Designing a minibinder against a DUF433 domain-containing protein

The target was a DUF433 domain-containing protein from a Chloroflexota bacterium.

Target sequence: MGGPTGHPYIIRNSRMHHGEPTIDGSSITVRTVIERTRLGDTPEQIVEAYPVLTLAQVHDALAYYYDHPGEIEEYIQENREALWRMKQQLDTVVIATLHP

Starting binder: QNSFSLSDIPEEDEEEVIRELLDFARKNGYFDGLSPEEIERRSKLYRNVFRFFRKNGPDIDDLEALLPEVAGNPLAAIAIRPIIPFLRSLASR

Predicted complex (target, then binder):
């Protein structure tokens, strides 16, 4: 099934999301589930947004977070920083394309 | 079901996928009202931004999170606008 996380639906795979804990059979990370929950989504609304998931899987991701909150908070922070850097690089690509 | 990642698009297929993106943009009105010269500039923008994203590897959810971060840059927002629904179309195949 998944990797050895102690959570039946949560795996780690170095080829996916830089090894972030991920719901097995999907590309949806525990981080994504936590971020959507913080925006006010219920587990049911998360399944509606990602129909590949079951409620059991979403609840297991939440349980993983409560067992490993520091780890997931670090991934949240790292992703924000990566998006900020990507925005700076994207602005450069746009300028170079339109003002050669 | 396995999810879609931009890394699933091999580099050797990149130009064909870009042609599909441009066809998607044309069919969905993203070139409406533009002169031929403006269409060429916009196509170059979509092409280069797509290449940037394929090489840098965001998934679709990360791209959607990026969109509000570029809202103050209308040209970057314009560049991303057709790419997200196009990628969701690919992911559904």
């Amino acid at each position: 099934m998944g990797g050895p996380t102690g959570h039946p639906y949560i795996i780690r795979n170095s080829r996916m999301h830089h090894g972030e804990p991920t719901i097995d059979g999907s590309s949806i990370t525990v981080r994504t589930v936590i971020e959507r929950t913080r925006l006010g989504d219920t587990p049911e609304q998360i399944v509606e947004a990602y129909p590949v998931l079951t409620l059991a899987q979403v609840h297991d991701a939440l349980a993983y977070y409560y067992d490993h909150p520091g780890e997931i908070e670090e991934y949240i922070q790292e992703n924000r920083e990566a998006l900020w850097r990507m925005k700076q690089q994207l602005d450069t690509v746009v300028i170079a394309t339109l003002h050669p | 079901q396995n999810s879609f990642s931009l890394s699933d698009i091999p580099e050797e297929d990149e130009e064909e996928v870009i042609r599909e993106l441009l066809d998607f943009a044309r069919k969905n009105g993203y070139f409406d009202g533009l002169s031929p010269e403006e269409i060429e500039r916009r196509s170059k923008l979509y092409r280069n931004v797509f290449r940037f994203f394929r090489k840098n590897g965001p998934d679709i959810d990360d791209l959607e999170a990026l969109l509000p971060e570029v809202a103050g840059n209308p040209l970057a927002a314009i560049a991303i606008r057709p790419i997200i629904p196009f990628l969701r179309s690919l992911a559904s195949r």

Every structure and binding outcome here was computed, and nothing was measured.

1. The first variant, N48R+D62E, was a poorer predicted binder than the starting design, which remained the template, the best design so far. In the binder's second helix, N48 had hydrogen-bonded to target T97, while D62 in the third helix only grazed target R31, N79 and L83. The variant could not be placed reliably on the target. Arginine may have been too long to reproduce the hydrogen bond.

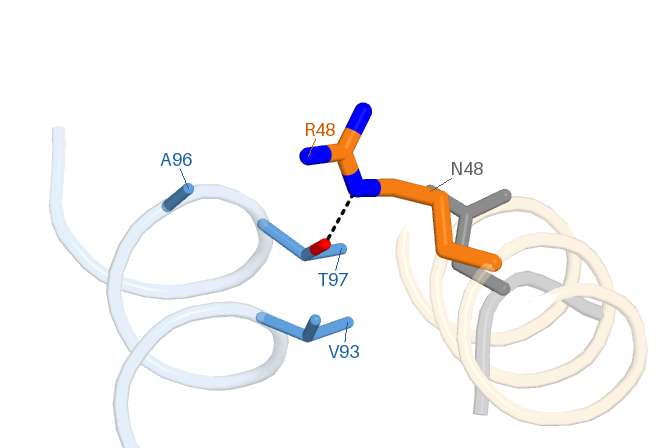
N48R is shown near target V93, A96 and T97, with the old side chain in gray, the new one in orange and target residues in blue. Only one of the repeated predictions is pictured each time, with dashes for its possible hydrogen bonds; the description keeps to bonds found in a majority of the models.

2. S3L+N48V was expected to reduce affinity and was dropped. Binder S3, in a loop, had merely brushed target S27. Valine at binder position 48 had no side-chain group to hydrogen-bond with target T97, which seemed the likelier reason that no convincing complex emerged.

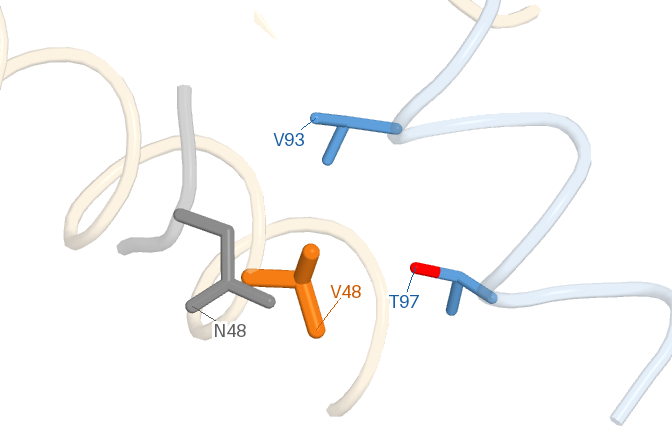
N48V is shown beside target V93 and T97.

3. L45Q+A76F gave a predicted loss. Binder L45, in the second helix, had rested against target V94, T97 and L98, and A76, in the fourth, against target L90. Afterward the binding mode was uncertain. Glutamine brought polarity to a largely nonpolar helical face and phenylalanine added considerable bulk, so either could have been responsible.

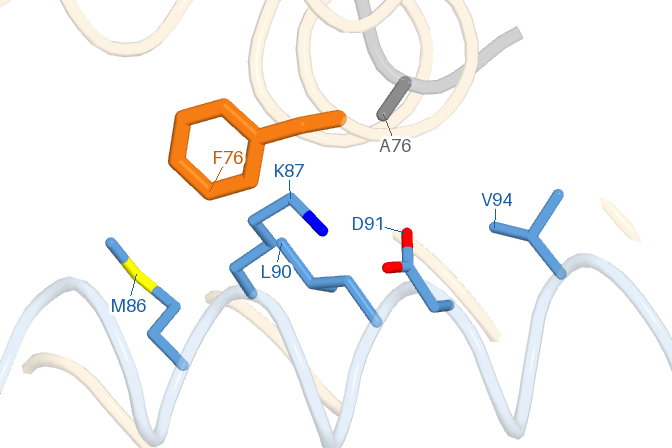
A76F is shown with target M86, K87, L90, D91 and V94.

4. F53Q+P58I was computed to be unfavorable. F53 in the binder's second helix had covered target M86 and L90, and P58 in the following loop had also met M86. No dependable arrangement was found for the variant. Losing the aromatic ring may have weakened the packing, or losing proline may have loosened the loop.

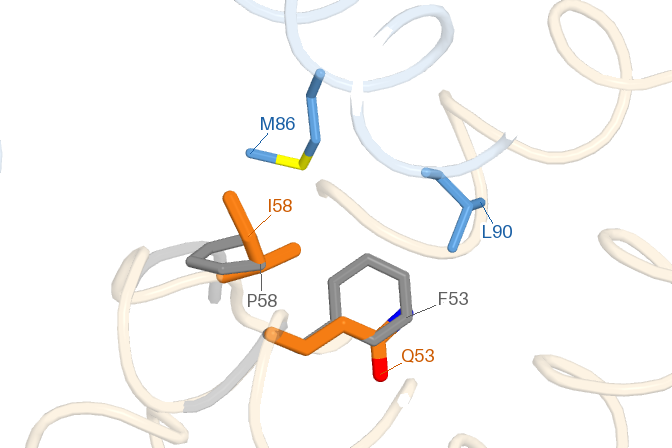
F53Q+P58I is shown with target M86 and L90, the variant laid onto the earlier design's pose.

5. With S3H+L45W, predicted binding declined. Binder S3 had been peripheral, whereas L45 had fitted against target V94, T97 and L98. The variant had no clear placement even though tryptophan was hydrophobic, suggesting that size and shape also mattered at binder position 45.

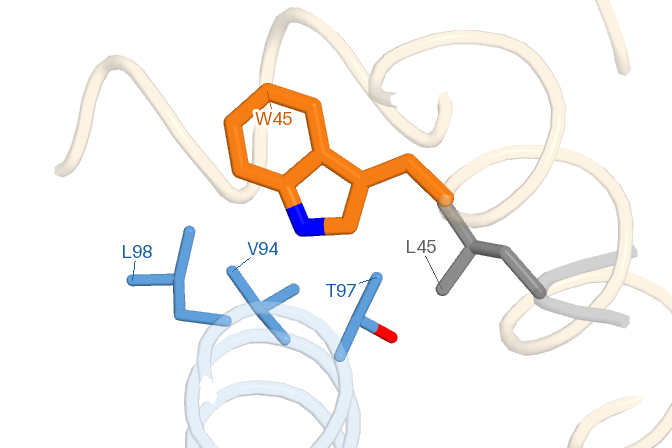
L45W is shown beside target V94, T97 and L98.

6. N73Y+L75F left predicted affinity about the same, and the template stayed. In the loop before the binder's fourth helix, N73 had hydrogen-bonded to target D91, and tyrosine instead lay against target K87. Within that helix, L75 had touched target L98, and phenylalanine reached V94 as well. The added packing may have offset the lost hydrogen bond.

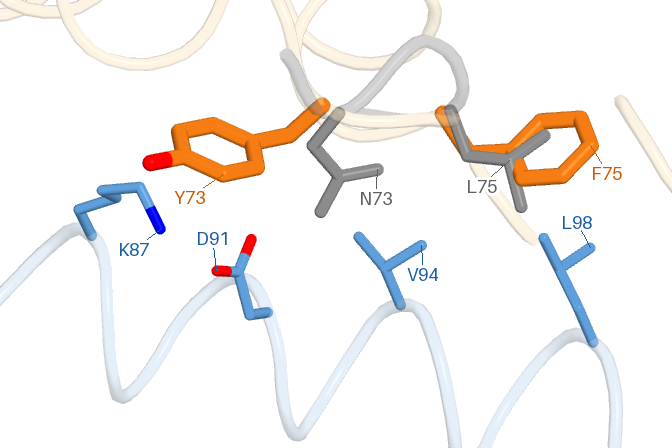
N73Y+L75F is shown with target K87, D91, V94 and L98.

7. A predicted loss followed from L45D+D61Y. D61, in the binder's third helix, had made no consistent contact, so the likelier cause was the charge placed where binder L45 had met target V94, T97 and L98. Burying a carboxylate against nonpolar groups is costly, and this variant yielded no trustworthy complex.

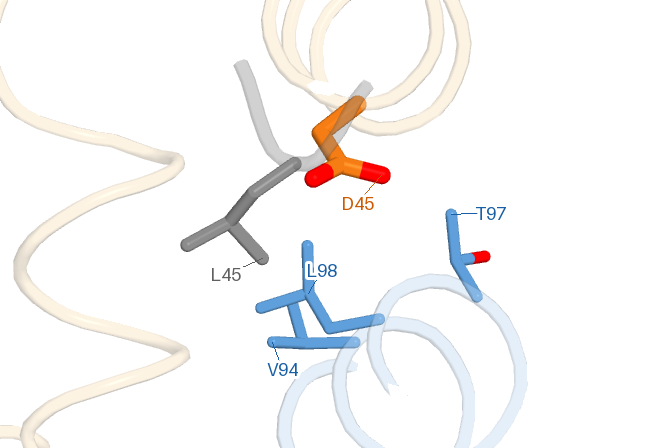
L45D is shown beside target V94, T97 and L98.

8. Q1S+V49Q was a poorer predicted binder and was set aside. The binder's terminal Q1 had lacked a regular partner, but V49 in the second helix had pressed on target L90. The variant's position on the target was unresolved, plausibly because a longer, polar glutamine suited that leucine poorly.

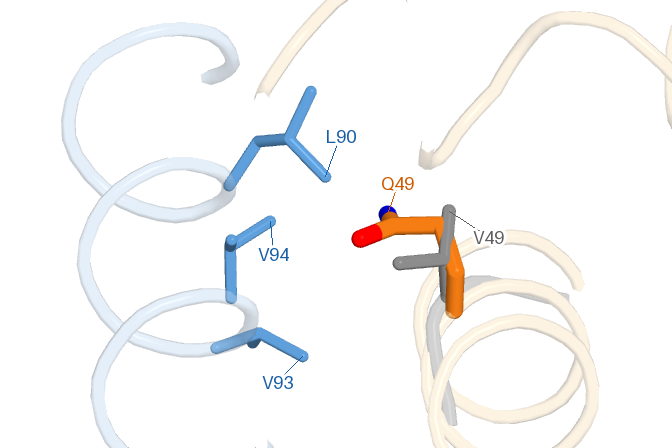
V49Q is shown with target L90, V93 and V94, the variant laid onto the earlier design's pose.

9. L66D+N73H was computed to be roughly neutral and was not kept. L66 in the binder's third helix had contacted target M86 and K87, whereas aspartate met target L83. Histidine only skimmed target D91 and V94, in place of the hydrogen bond to D91. The binder shifted, and its F53 and I80 both left target L90. These contacts did not explain why the prediction held up.

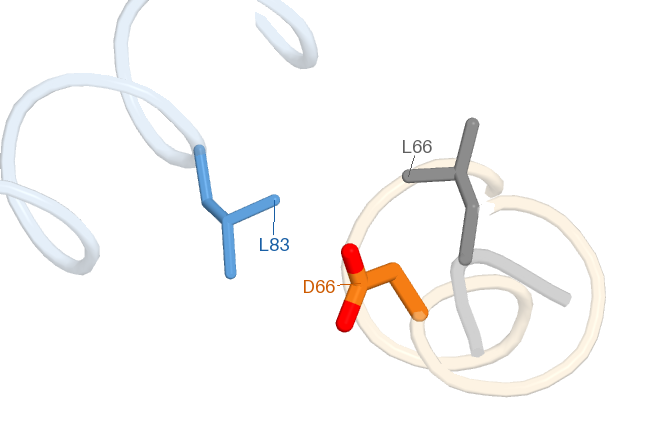
L66D is shown near target L83, the old binder laid onto the new pose.

10. D13K+F52L was expected to enhance affinity and became the template. Position 13, in the binder's first helix, had no lasting target contact with either charge. In the second helix, leucine kept F52's contacts with target Q89, L90 and V93 but gave up M86, and binder F53 lost touch with target L90. The smaller side chain may have fitted more comfortably, or the charge reversal may have acted indirectly, but the contacts alone did not account for the gain.

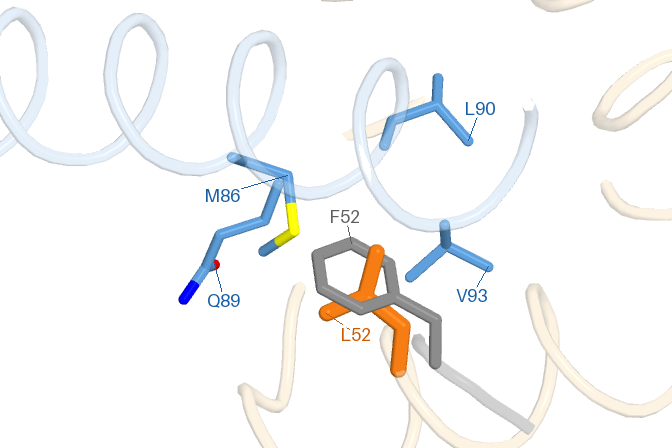
F52L is shown with target M86, Q89, L90 and V93.

11. N48D+N73Y produced a large predicted loss against the new template. The binder's N48 and N73 had hydrogen-bonded to target T97 and D91, respectively, and without them no reliable binding mode appeared. N73Y had been tolerated in variant 6, which cast suspicion on N48D, although the template and accompanying replacement differed. Aspartate matched asparagine in size but added a charge and lacked its hydrogen-bond donor.

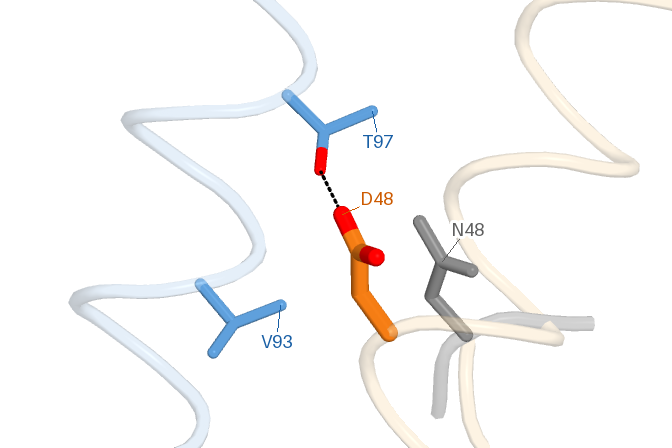
N48D is shown beside target V93 and T97.

12. S7A+K44L made little difference to predicted binding, so the template stood. Binder position 7, in a loop, made no regular contact before or after. In the second helix, leucine leaned on target T97 as K44 had, suggesting that a hydrocarbon chain was enough for that contact.

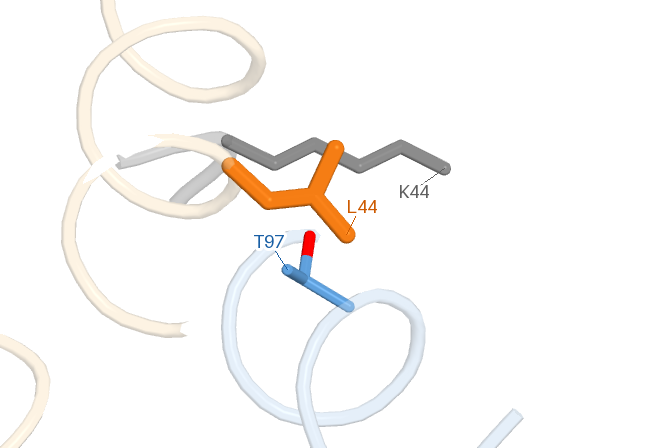
K44L is shown beside target T97.

13. For S3D+A76V, expected affinity was essentially unchanged, and neither replacement was retained. Binder position 3 traded a glancing contact with target S27 for equally faint ones with R15 and M16. Valine at binder position 76 kept target L90 and added V94. Elsewhere, binder F53 regained target L90, but binder N73 lost its hydrogen bond to target D91, so the changes may have cancelled.

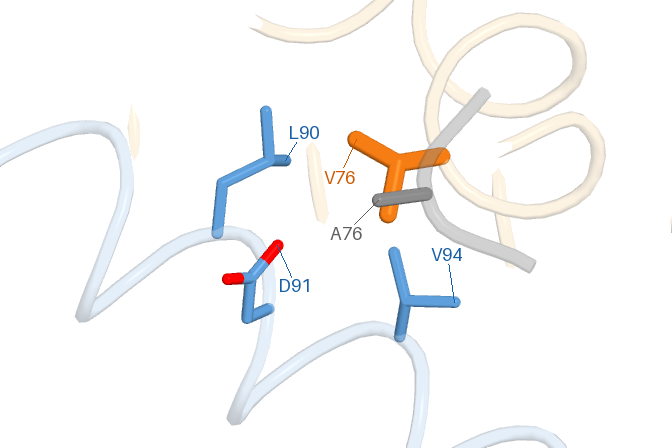
A76V is shown with target L90, D91 and V94.

14. A65E+L75D brought a predicted gain, and both replacements entered the template. A65, in the binder's third helix, had touched only target L83. Glutamate preserved that contact while forming a salt bridge with target R31 and a hydrogen bond with target N79. Nearby, binder D61 settled against target H17, and binder D62 hydrogen-bonded to target H18 and met M86, which binder F53 no longer reached. Aspartate at binder position 75 still contacted target L98. The new polar network offered the more plausible explanation, though A65E was never tested alone.

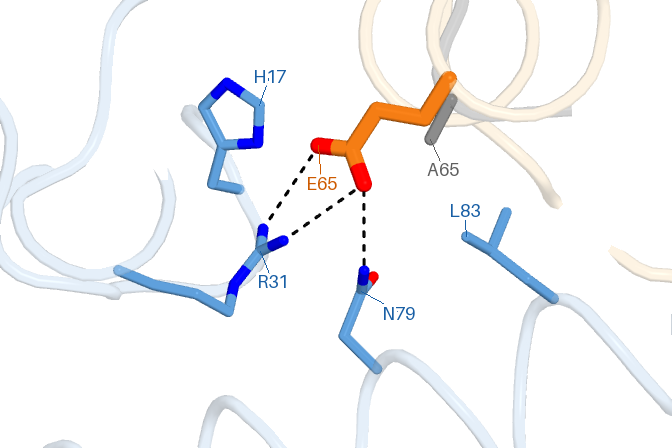
A65E is shown with target H17, R31, N79 and L83, the old binder laid onto the new pose.

15. E69R+I80L was predicted to bind about as well as the template and was not adopted. In the binder's third helix, E69 had scarcely reached target K87, and arginine lay against target L83 instead. In the fourth helix, leucine maintained I80's contact with target L90, which binder F53 also recovered. The extra packing brought no evident computed benefit.

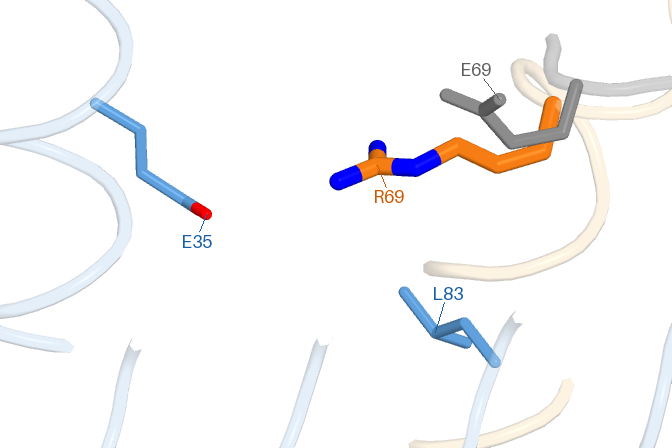
E69R is shown near target E35 and L83.

16. N56M+P82A was computed to be favorable and was carried forward. Late in the binder's second helix, N56 had only grazed target Q89, whereas methionine lay against both M86 and Q89. Position 82, in the fourth helix, had no persistent contact in either form. Binder F53 regained target L90, and binder D61 hydrogen-bonded to the backbone of target H17, while binder L45 lost target T97 and binder D62 lost target M86. The flexible, nonpolar methionine probably covered this patch better, although removing a helical proline could also have helped.

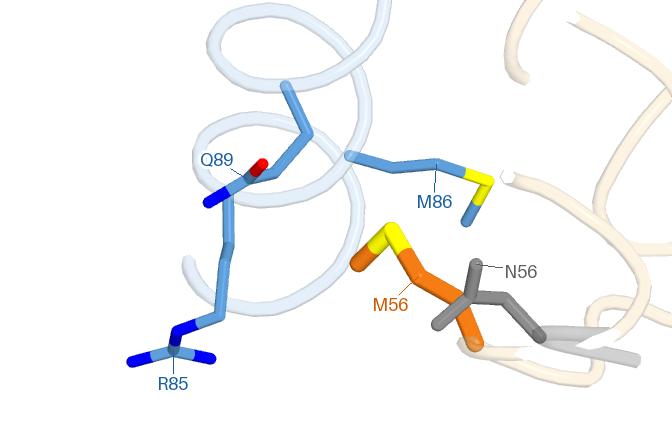
N56M is shown with target R85, M86 and Q89.

Variant 16 was the best design overall, carrying D13K+F52L+N56M+A65E+L75D+P82A. It was a far better predicted binder than the starting design, and its interface was modelled with moderate confidence.

Final binder: QNSFSLSDIPEEKEEEVIRELLDFARKNGYFDGLSPEEIERRSKLYRNVFRLFRKMGPDIDDLEELLPEVAGNPDAAIAIRAIIPFLRSLASR

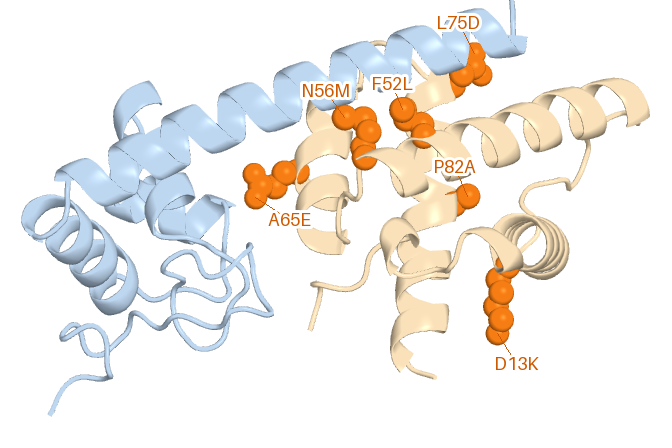
The final complex is shown with the target in pale blue, the binder in pale orange and the side chains that differ from the start as orange spheres.

The predictions favored a binder that covered the target's helical face from M86 to L98 with nonpolar side chains. Binder V49, L52, F53, A76 and I80 gathered around target L90, binder L45 met target V94 and L98, and binder M56, P58 and L66 covered target M86. Polar groups bordered this core. At one end, binder N48 hydrogen-bonded to target T97, and binder R41 to the backbone of target L98. At the other, acidic side chains were favored, with binder E65 engaging target R31, N79 and H17, and binder D61 and D62 engaging target H17 and H18, respectively.

Because replacements always came in pairs, the preferences at single positions remained inferences. On the binder, the predictions favored keeping leucine at 45 and asparagine at 48, with leucine at 52, methionine at 56, glutamate at 65 and a small residue at 76. Positions 44, 66, 69, 75 and 80 appeared more tolerant, as did 73 while N48 was present. The predictions argued against polar, charged or oversized side chains at 45, arginine, valine or aspartate at 48, and glutamine at 49, and more tentatively against glutamine at 53, isoleucine at 58 and phenylalanine at 76.